Side-chain substitutions in a minibinder against a DUF4304 protein

The target is a bacterial DUF4304 domain-containing protein, or possibly one domain of it.

Target sequence: MNMQNFAQIVLDQFKFLISDYGFKRSKKRKHPWGYEFIFVNNTTGIRITYEYRETFLFIRLYKLVNGELIENSYPIKNNTVLHSFYLDDIVSIRNPKAAMYPLSGYSDDSEFHNKEHGLSLYVSRFAENLKTYAEDVLTGNFELFTELDQIVKKRAKQAR

Starting binder: MSKEEEERLLDLVEVGLLYAEHFGINSPQFAYEFMRKHFPSFKKLGVDYKVFKKAYKEARKLLR

Folding the sequences together gives this model.
């Protein structure tokens, strides 16, 4: 897949962050394995990471600390302060049927594997989910983060 | 390992850590086992844990 084409698809599909929710694009990072885009507004950061080896679109939502994205400390322990969470965890709470899971695998004949339209359709599902299920976070309401914190820490304890 | 092989390993480990973090995997030992289970391209490299652990530490620096 052409990496420049991917970058344009992401910018097109997520322009609603700028037009509707007051985000600015803060950063664009190119890696040998993927692309990252960072958007910020007054309260919230959105990191969009596409990795093309196993093919997943990671969307991470941050509660900004003094206007800055602060990465979660690693390893995650019970006393770790978590500043950000993944979109798929939010969707899993609010409508599990719509969740796009990492390593879930799309079937060989999935629309998402169509060479002309699959990537655009794939990205659009994430953009739709962000808008539909995380609008509170986009507008600076982080009440859900308490529940997400519990889910993430339970997962880390069980996964070891 | 050649420089190219080391760069490939580092790239695979960086990607693997994106997934491992998502699944709550916090240690290099469990990350190694996770990557061998879920990433055939990593398993095919035949990298032992000692070599993996060095790449793991470097990948952690790059992802921060």

All structures and effects of sequence changes described here come from computational prediction, and none is measured.

The first mutant combines R8E, in the binder's first helix, with S27D, in the following loop. R8 has no persistent contact, and S27 only grazes target Y74 and R160. The pair is predicted to be advantageous and becomes the incumbent, the design to beat. E8 forms a salt bridge with target R53, while D27 makes no lasting contact. Placing an acid near this arginine is the likelier benefit, although the substitutions are not tested separately.

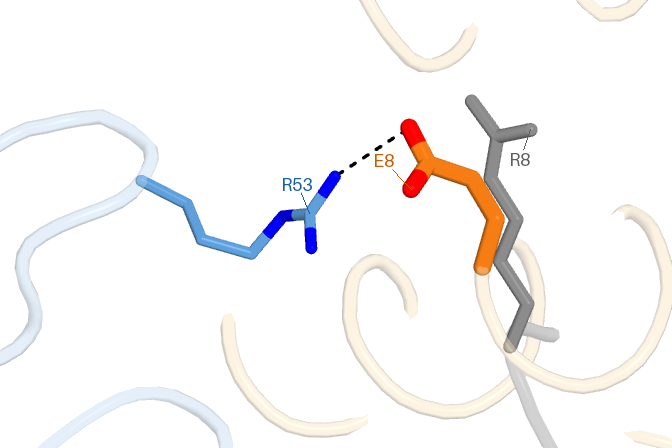
R8E is shown with target R53, with the old side chain in gray, the new one in orange and target residues in blue. In every panel, a dashed line is a polar contact in that particular model; only those that persist from model to model count as bonds in the text.

The next mutant carries L12M, V15A and H38K. In the first helix, L12 rests on target R53 and V15 on target W33, E51 and R53; H38, in the second, meets target L103. It ranks far worse and is discarded. M12 only skims R53, A15 no longer reaches it, and K38 leaves L103. Binder Y19 and H22 also lose target P102. Alanine may be too small for its site, but the packing loosens in several places at once.

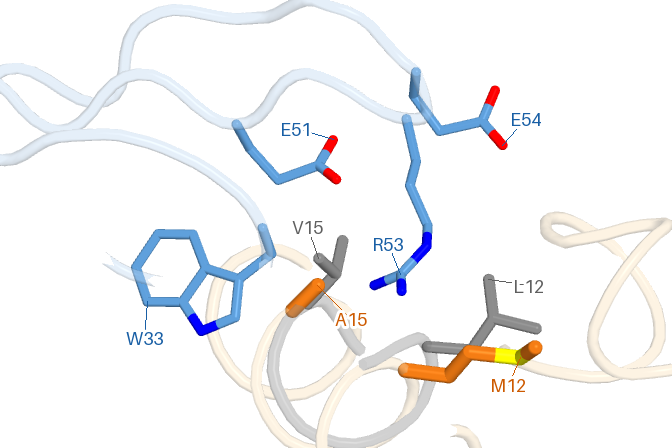
V15A and L12M are shown with target W33, E51, R53 and E54.

V15I enlarges that same valine, alongside N26T, at a loop residue lying on target Y74 and P75, and L63R, at a fourth-helix residue touching target W33. This mutant outperforms the incumbent in silico and replaces it. I15 keeps all of valine's partners, T26 keeps Y74, and R63 has no steady partner. Binder F23 gains a backbone hydrogen bond with target R155, and I25 settles on target A159. Isoleucine's extra carbon may fill the site better, though the credit cannot be assigned.

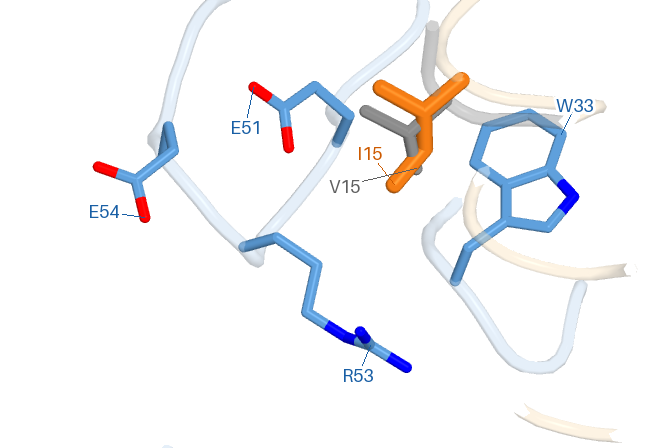
V15I is shown with target W33, E51, R53 and E54.

L12P, F23I and F39W come next. L12 now just brushes target R53, F23 lies on target P102 and bonds with R155, and the loop residue F39 covers target E51, R53 and E54. The combination is predicted to be highly damaging and is dropped. No reliable binding arrangement emerges, so contacts cannot explain the result. Proline, which cannot donate a backbone hydrogen bond, may disrupt the first helix.

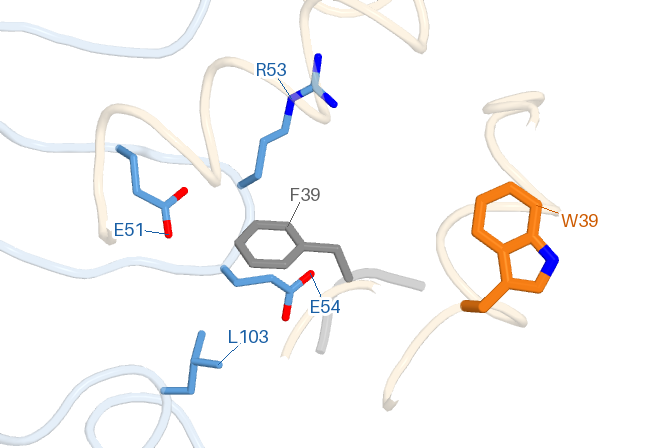
F39W, overlaid on the incumbent's pose, is shown with target E51, R53, E54 and L103.

E14Q and H22K both alter the first helix. E14 leans on target W33, while H22 nestles among target F58, Y86, D88 and P102, hydrogen-bonding to D88 and making a backbone bond with R155. The mutant ranks worse, and the incumbent stays. Q14 hydrogen-bonds to W33 and K22 forms a salt bridge with D88, but K22 leaves P102, and binder F23 and I25 lose their contacts. The new polar interactions perhaps fail to repay the lost packing.

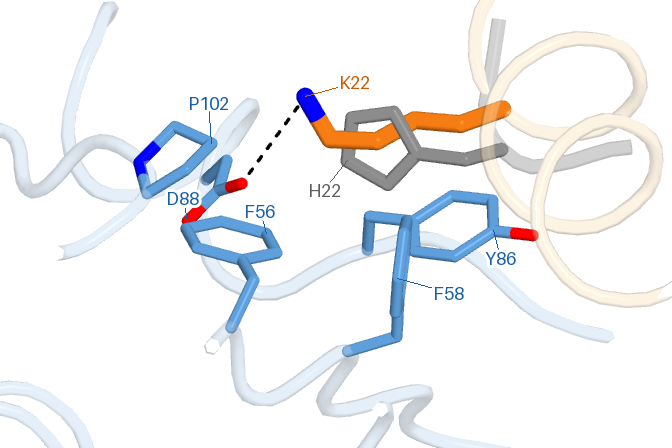
H22K is shown with target F56, F58, Y86, D88 and P102.

L12A shortens the leucine bordering target R53, and E14R reverses the charge against target W33. Together they are predicted to be strongly deleterious and are not kept. The model cannot place the binder with confidence. An arginine might clash electrostatically with this basic part of the target, but the loss of leucine could also matter.

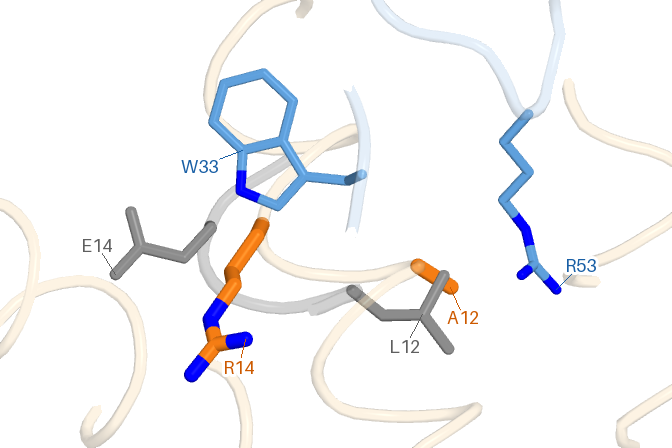
E14R and L12A are shown with target W33 and R53.

Another mutant pairs E14Q, again beside target W33, with F23R, replacing the ring that sits on target P102. It underperforms in silico and is set aside. Q14 again bonds to W33, while R23 lies against target R155, bringing like charges together. Repulsion is a plausible cause, though E14Q is common to this setback and the earlier one with H22K.

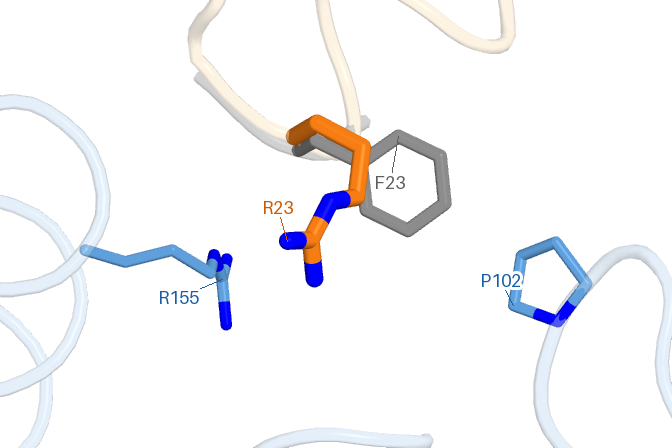
F23R is shown with target P102 and R155.

L18H, E21W and P40N are tried together. In the first helix, L18 contacts target W33, T49 and F58, and E21 lies against target Y74, sharing a backbone hydrogen bond. P40, in the third helix, grazes target E54. The set is predicted to be very harmful and is rejected. The modelled complex is too uncertain to interpret, but a polar histidine probably fits poorly between aromatic rings, and tryptophan adds considerable bulk.

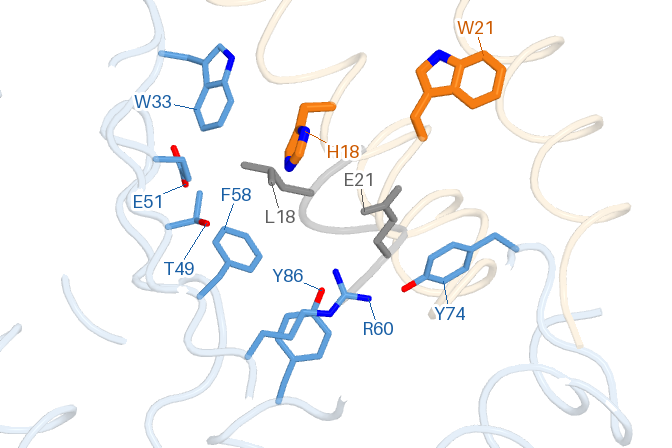
L18H and E21W, overlaid on the incumbent's pose, are shown with target W33, T49, E51, F58, R60, Y74 and Y86.

H22K, at the histidine bonded to target D88, is now coupled with F30K, at a second-helix residue with no regular partner. The pair ranks worse and is not adopted. K22 again bridges to D88, and K30 hydrogen-bonds to the backbone of target A159 and R160. However, binder D11 loses target W33 and its salt bridge with R53. A gain on one side of the interface may come at the other side's expense.

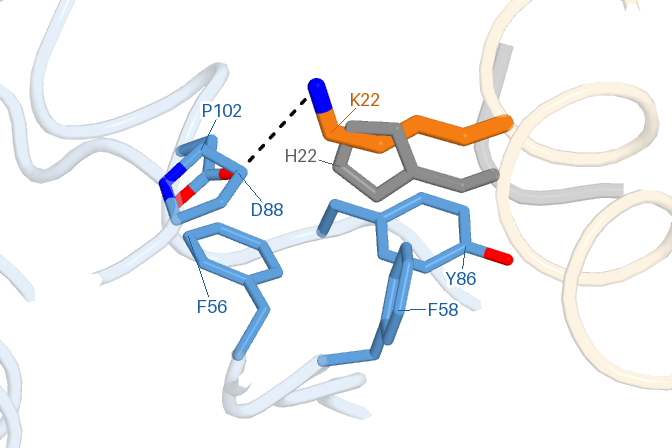
H22K is shown with target F56, F58, Y86, D88 and P102.

E14Y, Y19M and H22L change the first helix's contact face. E14 touches target W33 and H22 bonds to target D88; Y19 bonds to target E51 while resting on F56, F58 and P102. The mutant underperforms badly in silico and is abandoned. Its placement is unreliable. Neither methionine nor leucine can supply the original side-chain hydrogen bonds, which may leave the target's acids without partners.

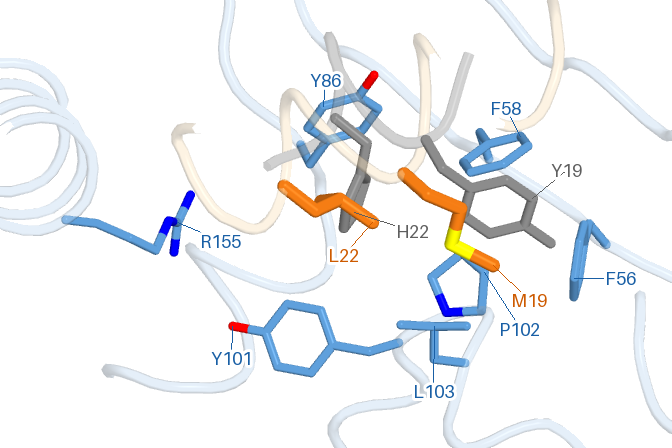
H22L and Y19M are shown with target F56, F58, Y86, Y101, P102, L103 and R155.

The following mutant contains I25A, F34Y and R60F. The loop residue I25 rests on target A159, second-helix F34 touches target L103, and the binder's R60, in the fourth helix, skims target Y74. It ranks far worse, leaving the incumbent in place. F60 settles on Y74, but A25 scarcely reaches A159, Y34 loses L103, and binder H22 and F23 come away from target P102. Diminished nonpolar packing probably outweighs the new aromatic contact.

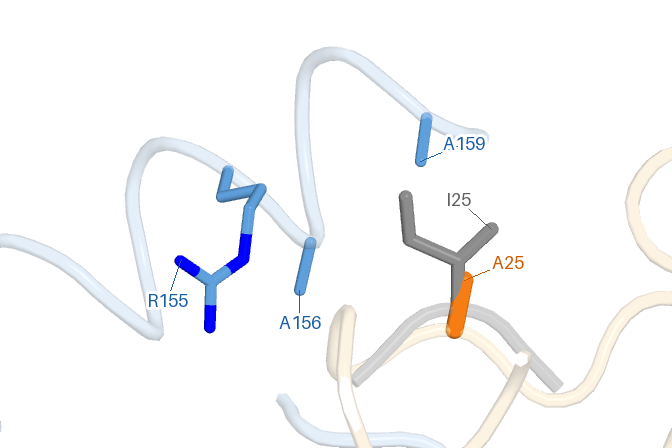
I25A is shown with target R155, A156 and A159.

I25L changes the branching of the side chain on target A159, while R64I replaces the terminal residue, which brushes target E71 and Y74. A large deleterious effect is predicted, and neither is retained. I64 remains peripheral, L25 loses A159, and the bonds from binder D11 to target R53 and from binder F23 to target R155 disappear. Position 25 may depend on shape as well as hydrophobicity.

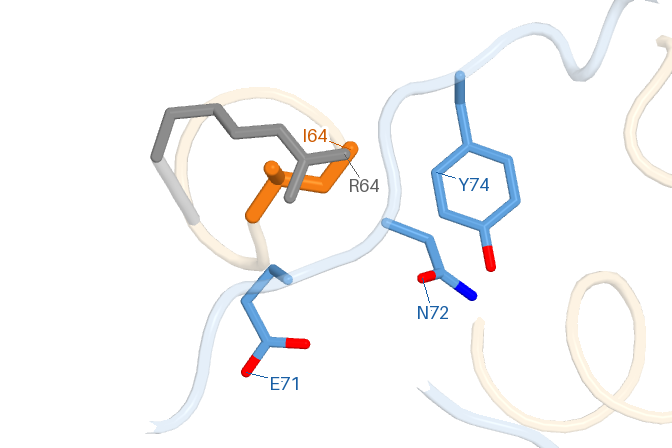
R64I is shown with target E71, N72 and Y74.

E8A, E14R and I25L replace residues that respectively bridge to target R53, touch target W33 and rest on target A159. The trio is predicted to be severely damaging and is discarded. No dependable complex is obtained. Alanine cannot keep the salt bridge, but E14R and I25L have each appeared in other poor mutants, so the cause remains open.

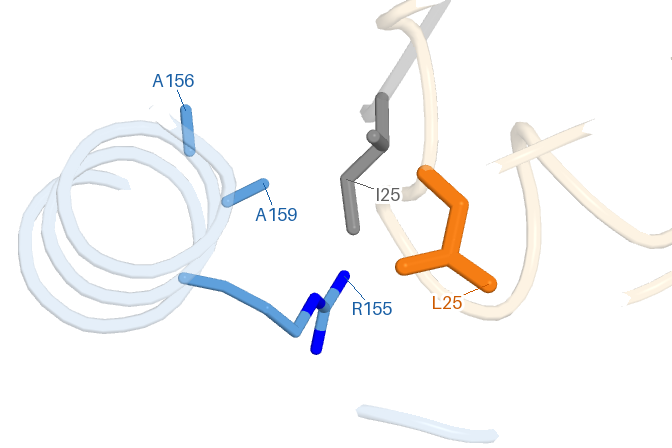
I25L is shown with target R155, A156 and A159.

E8K reverses the charge paired with target R53, and L18A trims the leucine against target W33, T49 and F58. This mutant also ranks far worse and is dropped. The binder's position is again uncertain. Lysine could repel R53, but the starting design accommodates arginine there, so a cavity at position 18 may be the greater problem.

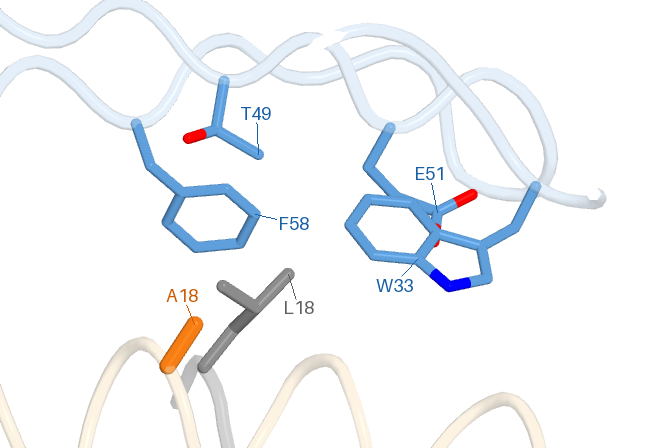
L18A is shown with target W33, T49, E51 and F58.

I15L and F39Y are conservative substitutions at residues that both touch target E51 and R53, with I15 also meeting W33. They are predicted to be very harmful, and the incumbent stands. The model finds no convincing fit. Position 15 may prefer the beta-branched shape of valine and isoleucine, or the added hydroxyl at 39 may lack room.

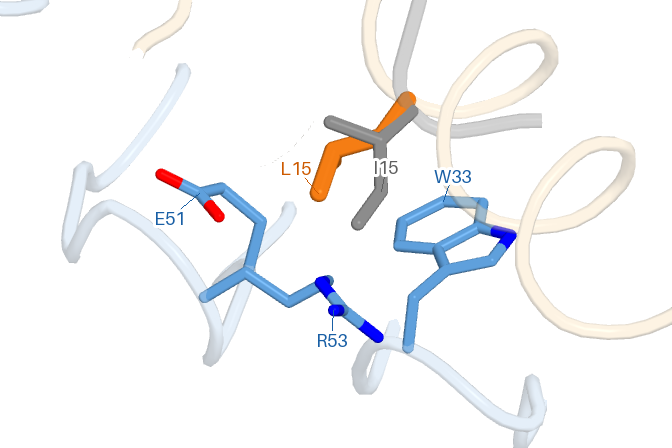
I15L is shown with target W33, E51 and R53.

H22K, once more replacing the histidine bonded to target D88, is joined by S41D, at a third-helix serine that grazes target R53. The pair is predicted to be beneficial and becomes the incumbent. D41 forms a salt bridge with R53, while K22 bridges to D88 and adds packing on target F56, although binder F34 and H38 lose target L103. Since both other H22K mutants rank worse, S41D is the likelier source of the gain, but it is never tested alone.

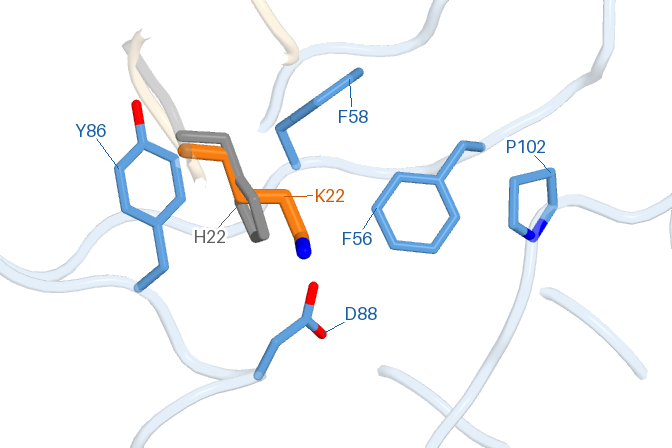
H22K is shown with target F56, F58, Y86, D88 and P102.

This incumbent is the best design overall. It carries R8E, V15I, H22K, N26T, S27D, S41D and L63R, ranks far better than the start, and has a confidently predicted interface.

Final binder: MSKEEEEELLDLVEIGLLYAEKFGITDPQFAYEFMRKHFPDFKKLGVDYKVFKKAYKEARKLRR

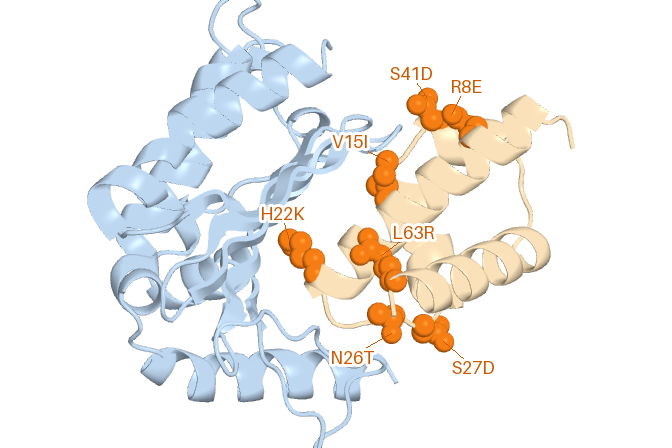
The whole final complex is shown with the target in pale blue, the binder in pale orange and side chains that differ from the start as orange spheres.

The predictions favor a binder whose first helix covers the target's aromatic surface while acids at positions 8, 11 and 41 surround target R53. Along that helix, they favor isoleucine at 15 against target W33, leucine at 18 between target W33 and F58, and tyrosine at 19 to combine packing with a hydrogen bond to target E51. Glutamates remain at 14, beside target W33, and at 21, which bridges to target R60. Position 22 suits a side chain that can bond to target D88, either histidine or, in some combinations, lysine. Isoleucine at 25 on target A159 and phenylalanine at 39 beside target R53 support the edges.

With the caution that every substitution is tested alongside others, the predictions argue against positive charge at 14 or 23, proline within the first helix, and alanine at 15, 18 or 25. Even leucine for isoleucine at 15 or 25 appears only in much poorer mutants, and a new polar bond does not assure a gain when packing elsewhere is lost.